# Designing a minibinder against guanylate kinase

The target is guanylate kinase from Candidatus Daviesbacteria.

Target sequence: MLIVITGPASSGKDTIMQALLKKYPSMKRVISTTTREKRPGEIEGKDYYFVSKNQFDQMIKDGKMLEYVDFANNFYGTTKEELNPLTRGENLIWRVETSRAALQTNALVLYIDVPNWQVLHKRMKKRGISDEKIKERLKRDKADFDKYGSNFKIIILNEEGKLEEAINKIIKIIKDVPTPEVK

Starting binder sequence: GIKERIEALEKEADKLAGVPSPSKHEWAADGGADKRLFRVISAMQSRSIDLFNAISELEKLLKEQEAANQ

Co-folded model of the target and the binder:
């Protein structure tokens, strides 16, 4: 089974993903490939595979990329190899941007939101992100929801102080999925 | 003043009620219930953004006023 997690910035997607990986030890994270420089605290092969622009271009030419995008003068993408475990019946979790999540037709897609987007703003301000950058990000995330949000059948509200309830709802949804069609 | 207006808008922003959990709508995927839930969620997101933008603009005005008074 492929589980896809998406949603606006700072909605708690990564926290929920880490909790699911802990609950399901056999589940693996899909690791994306990027050309941007590794930031302090990021780990090669855990947060991303970090490659040069020339290496990424060669990966495209070699037909290795399942999908990729150009963002902020860098490439981000996912290799076909990262999804190979699905062909062996393994379970994967993939955190992607909303536009890419909306294209997934053979996955359990979870849009992680918050009931009040002031929570997103407060979290970003606490991290030192300027109001102008917060406004730009919220405008983009809103536009993405308006464009793609009707495609999502499952929207999870991660309420402040109720993270465990959100996780338990997702676990129940996973358990209630009929035997996955592997076709 | 401006400070009191900011505080009032922050209270309004904090009071925006959460929408219902959408996990109950996975079995109503024929479009009816999902479309109404989408519209409610979209409206709440828009309201929060409008309040954030208004607060941000008032904070700029407050800083300009404070700088002018120095």

Every structure and binding outcome described here is a computational prediction, not a measurement.

## 1. E26→M and F38→Y

In the prediction, the E26→M, F38→Y mutant looks like a large step backward from its parent, the starting binder. Binder F38, in helix 2, lies against target F145, D146, G149 and S150, while binder E26, in helix 1, has no lasting contact. The mutant cannot be placed reliably, so contacts do not show which replacement is responsible. The parent is kept.

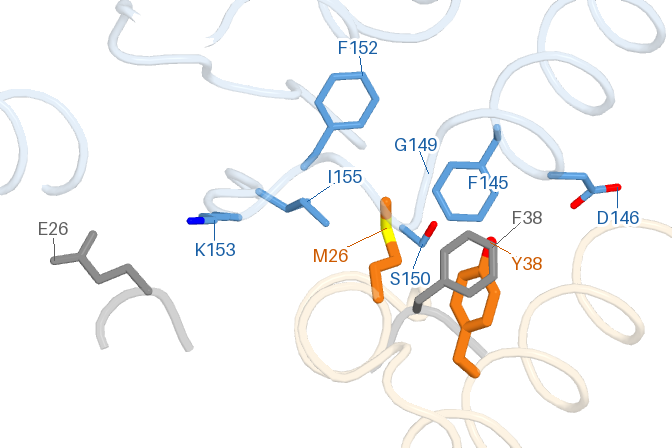
Binder F38→Y and E26→M, with old side chains gray, new ones orange, and target residues including F145, D146 and S150 blue. The close-ups each come from a single predicted structure, whose polar contacts are dashed; the description keeps to bonds found in a majority of the models.

## 2. E10→Q, S23→A, V40→T and S48→E

Bearing E10→Q, S23→A, V40→T and S48→E, the binder is predicted to bind much more strongly. In helix 2, binder S48 hydrogen-bonds to target N116; the glutamate rests against that residue and bonds to the backbone of target W117, as suits a carboxylate near a backbone NH. The other new side chains make no persistent contact.

The binder also shifts, losing hydrogen bonds from its A13 and S21, while its K24 gains a salt bridge to target D113 and a bond to the backbone of target V114. No single replacement can take the credit. This mutant becomes the parent.

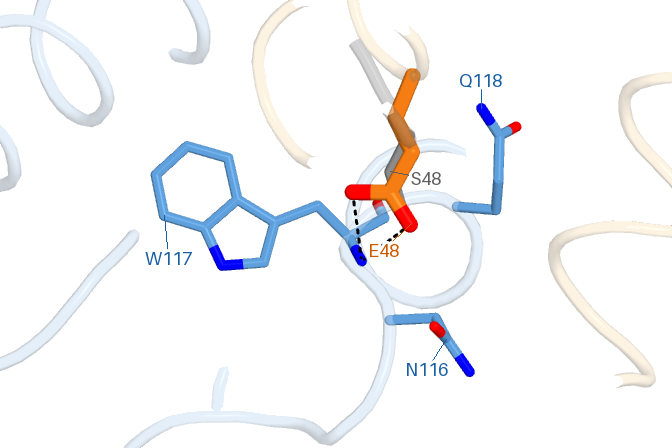
Binder S48→E beside target N116, W117 and Q118.

## 3. D30→N and S56→A

The predicted effect of D30→N and S56→A on binding, judged against the parent, is an improvement. Binder position 56, in helix 2, gives up a hydrogen bond to target D131 but still touches it. Binder position 30 loses a negative charge and has no stable contact either way. The contacts do not explain the gain. Both replacements are carried forward.

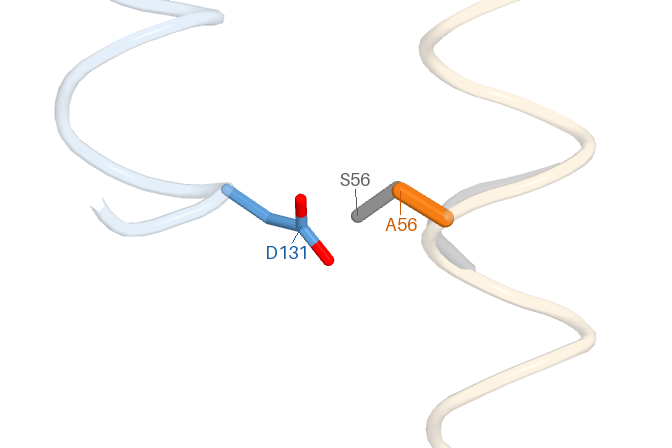
Binder S56→A beside target D131.

## 4. Q45→A, E48→K, N53→A and E59→R

As modelled, the Q45→A, E48→K, N53→A, E59→R mutant looks like a major setback, with no dependable bound arrangement. In the parent, binder Q45 and E48 both hydrogen-bond to target W117, and binder N53 touches target K135. Alanine and lysine side chains cannot accept hydrogen bonds, a loss that may outweigh any relief of repulsion between binder E59 and target D131. The parent stays.

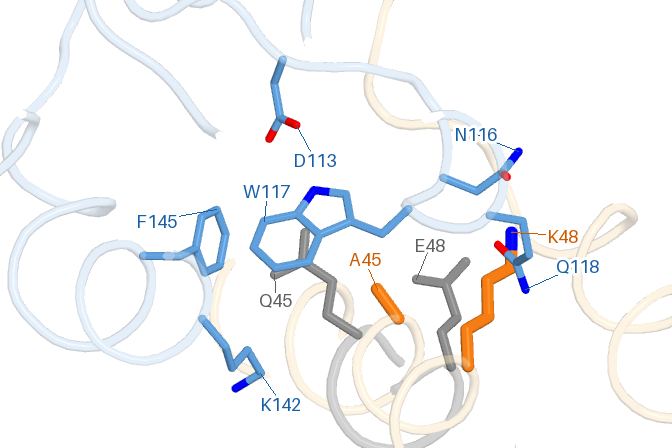
Binder E48→K and Q45→A, laid onto the parent's pose, near target N116, W117, Q118 and K142.

## 5. F38→L and E48→D

With F38→L and E48→D, the binder is expected to bind about as strongly as the parent. The smaller leucine keeps contact with target F145 and S150 but loses D146 and G149. Aspartate preserves the bond to the backbone of target W117 and also bonds to target Q118. Conserving hydrophobic and acidic character apparently suffices. Neither replacement is adopted.

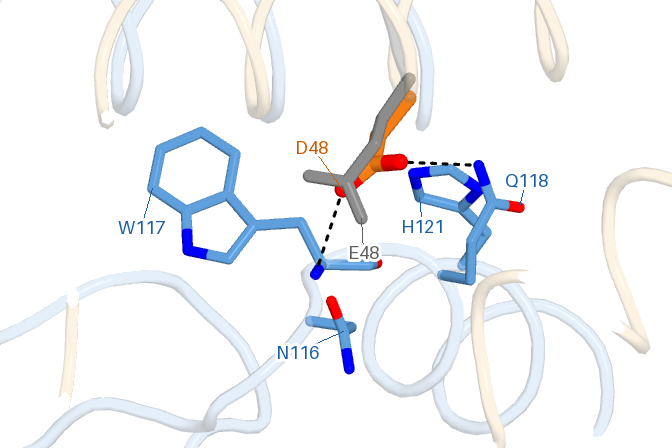
Binder E48→D beside target N116, W117, Q118 and H121.

## 6. A13→R, F38→Y, I41→F and E48→S

The computed effect of A13→R, F38→Y, I41→F and E48→S is a large reduction in binding. Binder I41 touches only target F145, whereas phenylalanine also reaches target D113, I155 and L157. Arginine meets target Q118, tyrosine bonds to the backbone of target D146, and serine bonds to target N116 instead of W117.

The binder moves, and its K24 loses its links to target D113 and V114. Extra bulk may force this shift, though no replacement is tested alone. The parent is retained.

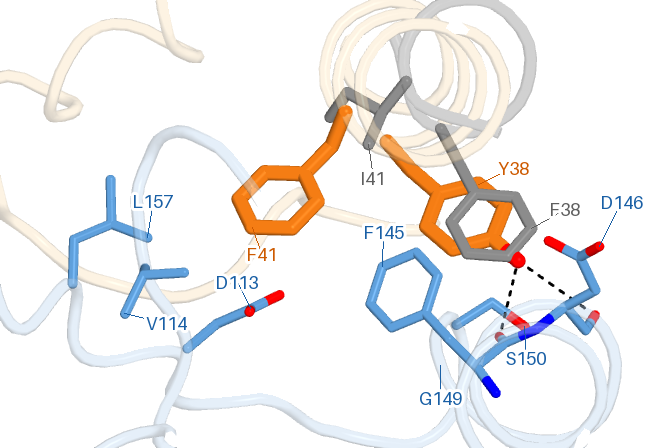
Binder F38→Y and I41→F with target residues including D113, F145, D146 and L157.

## 7. H25→L and G31→W

The H25→L, G31→W mutant looks like a step backward in predicted binding. Binder H25, in helix 1, lies against target P115 and L157, and leucine keeps only the latter. In the binder's loop, G31 merely grazes the surface, while tryptophan rests on target K153 and I154. Losing a flexible loop glycine may cost more than the added contact repays. Both replacements are dropped.

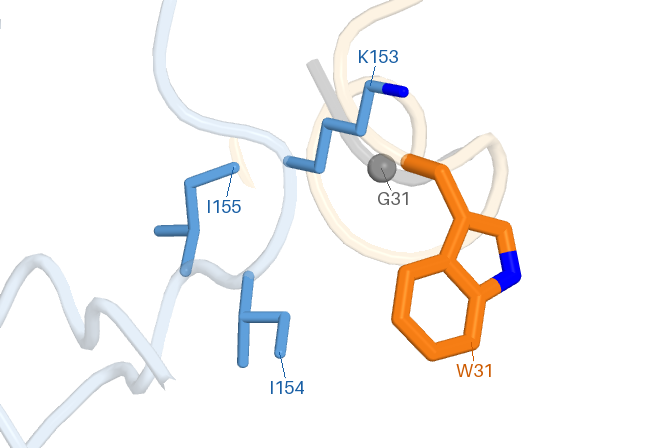
Binder G31→W beside target K153, I154 and I155.

## 8. H25→Y and N53→F

Carrying H25→Y and N53→F, the binder is predicted to bind less strongly. Tyrosine keeps histidine's contacts and adds a hydrogen bond to target E159. Phenylalanine extends beyond target K135 to I134 and L138. However, binder F52 loses target L138, and binder A56 loses target D131, suggesting that the new contacts displace existing ones. The parent stands.

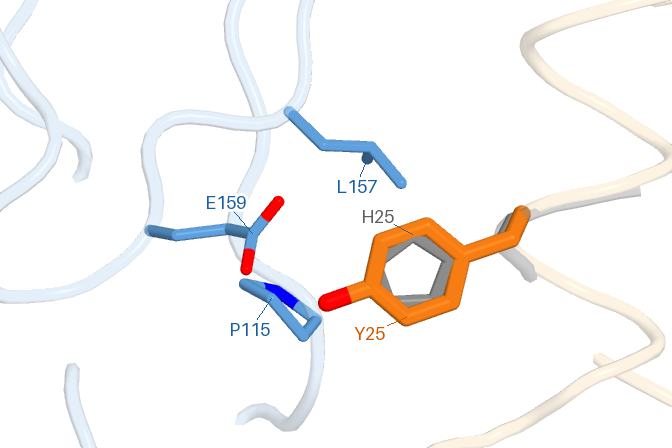
Binder H25→Y beside target P115, L157 and E159.

## 9. A17→L, F38→P, F52→L and E59→R

Judged against the parent, the modelled effect of A17→L, F38→P, F52→L and E59→R is a steep fall in binding. In the parent, binder A17 touches target Q118, binder F52 lies across target W117, Q118, H121 and L138, and binder E59 sits near target D131. The mutant has no trustworthy placement to compare. Proline plausibly disrupts helix 2 where it meets target F145, but the other replacements may contribute. None is kept.

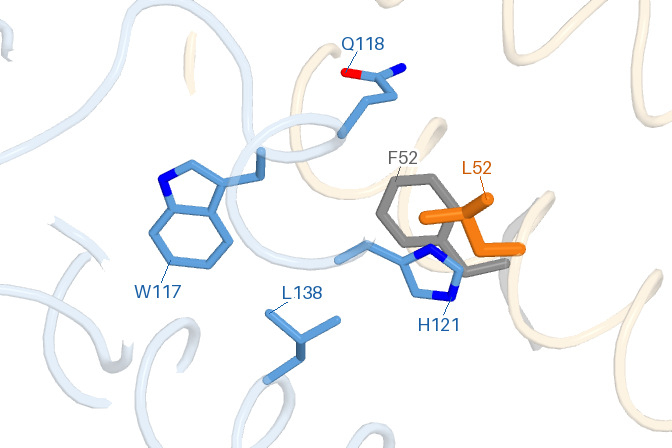
Binder F52→L, superimposed on the parent's pose, with target W117, Q118, H121 and L138.

## 10. P20→I

The P20→I mutant looks like an improvement in the prediction. Binder P20, in helix 1, has no lasting contact, but isoleucine settles against target N116. Binder A17 switches from target Q118 to N116, binder S21 meets target P115, and binder Q10 hydrogen-bonds to target Q118.

Isoleucine offers a nonpolar surface and restores the backbone NH that proline lacks, so better packing and a more regular helix may both help. This mutant becomes the parent.

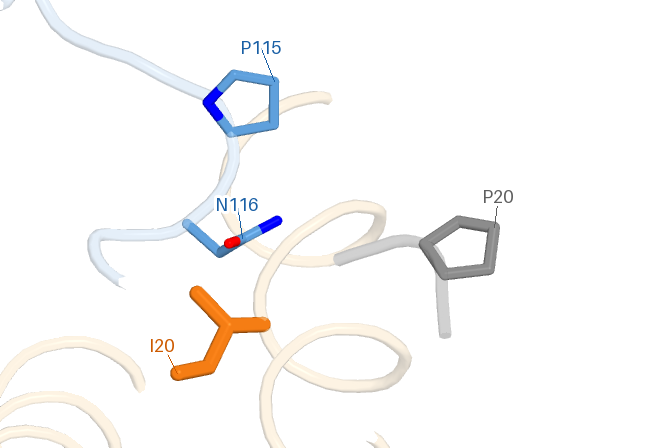
Binder P20→I near target P115 and N116, with the old binder laid onto the new pose.

## 11. Q10→P, Q45→A, I49→D and N53→S

Bearing Q10→P, Q45→A, I49→D and N53→S, the binder is expected to bind far more weakly. Binder I49 nestles against target W117, L138 and K142, and aspartate holds none of these contacts. Proline and alanine lose hydrogen bonds to target Q118 and W117, respectively, and serine only brushes target K135. A charge facing a largely nonpolar patch and a proline within a helix are both likely liabilities. The parent is kept.

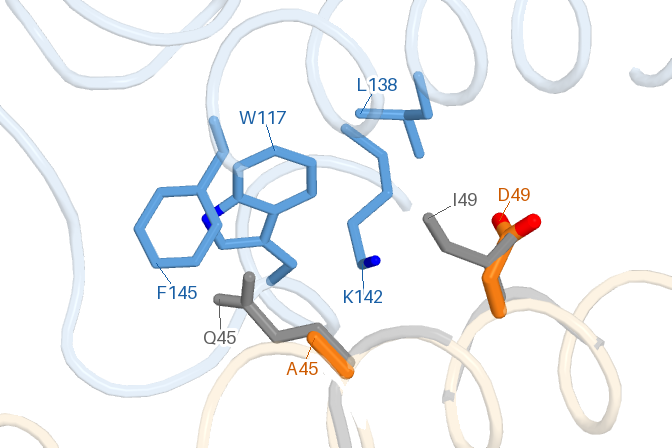
Binder Q45→A and I49→D with target W117, L138, K142 and F145.

## 12. I49→L and N53→R

The predicted effect of I49→L and N53→R is roughly neutral. Leucine retains isoleucine's contacts with target W117, L138 and K142, suggesting that hydrophobicity matters more than branching here. Arginine has only a glancing contact with target K135, on which the asparagine rests. The parent is unchanged.

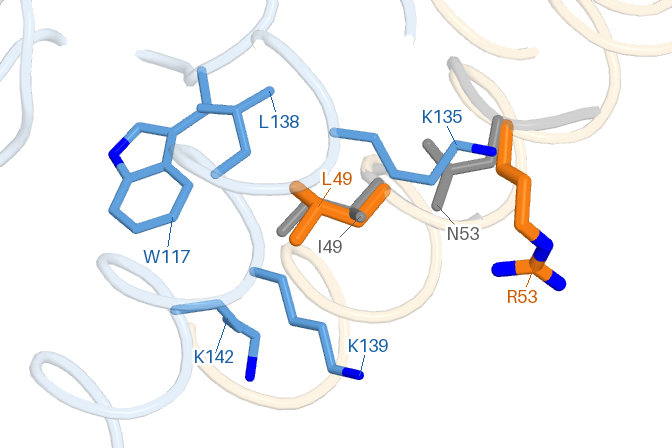
Binder I49→L and N53→R with target residues including W117, K135, L138 and K142.

## 13. E48→S and A56→S

As computed, the E48→S, A56→S mutant looks like a wash. Both positions revert to their starting residues. Binder position 48 loses its backbone partners, target W117 and Q118, while binder position 56 regains its hydrogen bond to target D131. The changes may offset each other, or neither may matter much in this parent, which is retained.

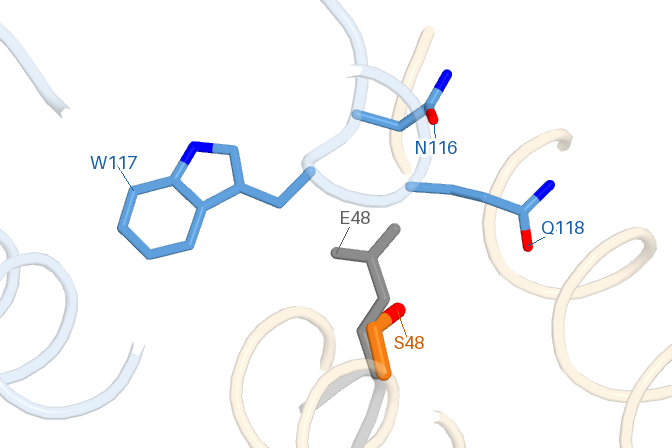
Binder E48→S beside target N116, W117 and Q118.

## 14. Q10→T and A13→H

With Q10→T and A13→H, the binder's predicted binding strength is essentially unchanged. Threonine loses glutamine's hydrogen bond to target Q118, while histidine leans on that residue, which alanine scarcely reaches. Binder I20 loses contact with target N116, but the backbone of binder A17 gains a bond to it. These exchanges appear to balance, and the parent stays.

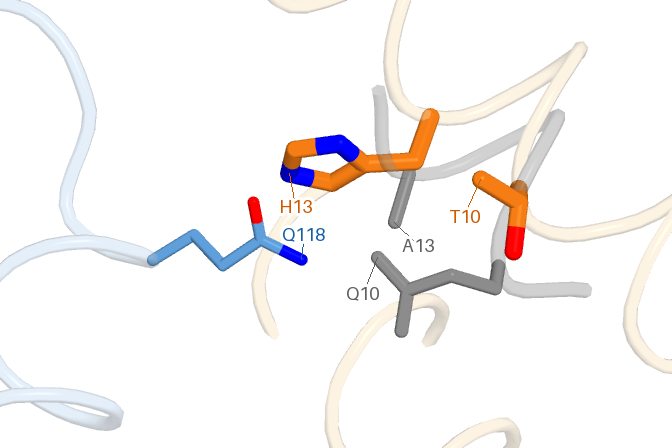
Binder A13→H and Q10→T beside target Q118.

## 15. H25→Q, F38→Y, F52→L and A56→S

The modelled effect of H25→Q, F38→Y, F52→L and A56→S on binding is about neutral. Glutamine keeps the parent's hydrogen bond to target E159 but loses target P115. Tyrosine adds bonds to the backbone of target F145 and D146. Leucine retains target Q118 and H121 while losing W117 and L138, and serine bonds to target H121.

F38→Y and F52→L are thus tolerated in this setting, so the losses in mutants 1, 6 and 9 cannot simply be assigned to them. The parent is kept.

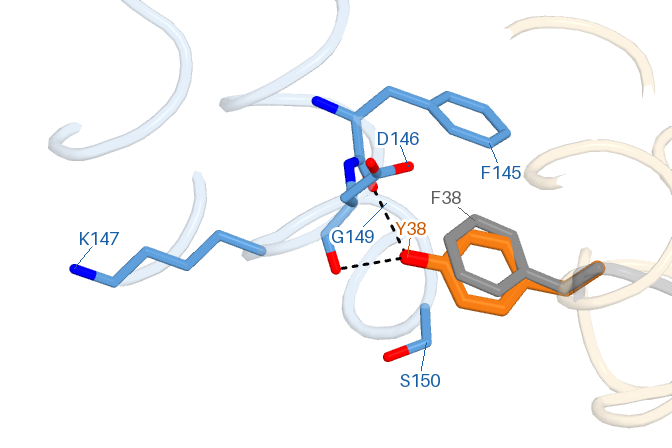
Binder F38→Y with target F145, D146, K147, G149 and S150.

## The best design and what the target favors

The best design is mutant 10, predicted to bind far more strongly than the starting binder. It carries E10→Q, P20→I, S23→A, D30→N, V40→T, S48→E and S56→A.

Final binder sequence: GIKERIEALQKEADKLAGVISPAKHEWAANGGADKRLFRTISAMQSREIDLFNAIAELEKLLKEQEAANQ

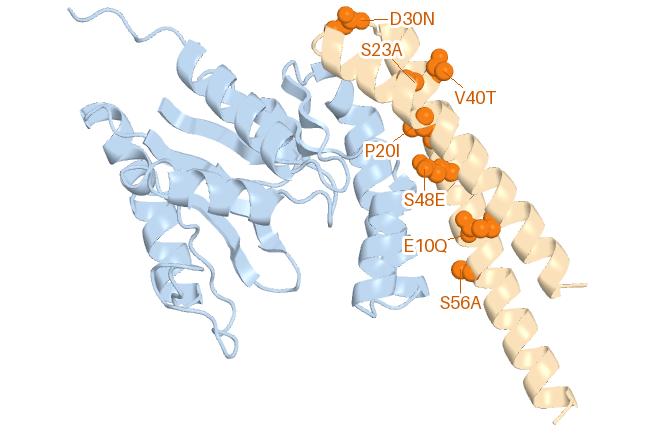
The final complex, with the target pale blue, the binder pale orange, and side chains that differ from the start as orange spheres.

The predictions favor a hydrophobic face on helix 2, with binder F38 and I41 against target F145, and binder I49 and F52 against target W117 and L138. Leucine is tolerated at 38, 49 and 52 in certain combinations. Polar side chains border this face: binder S42 and S46 bond to target K142, and binder Q45 to target W117. An acid at binder position 48 suits the nearby target backbone but appears dispensable.

On helix 1, the predictions favor isoleucine over proline at position 20, the only gain traced to a single replacement. Positively charged binder K24 pairs with target D113, and a polar residue at binder position 25 reaches target E159.

The predictions disfavor combinations that put proline in a helix, aspartate at binder position 49, lysine at 48, alanine at 45, or large aromatics at 31, 41 or 53, although none of these is tested alone. Added contacts do not by themselves improve predicted binding.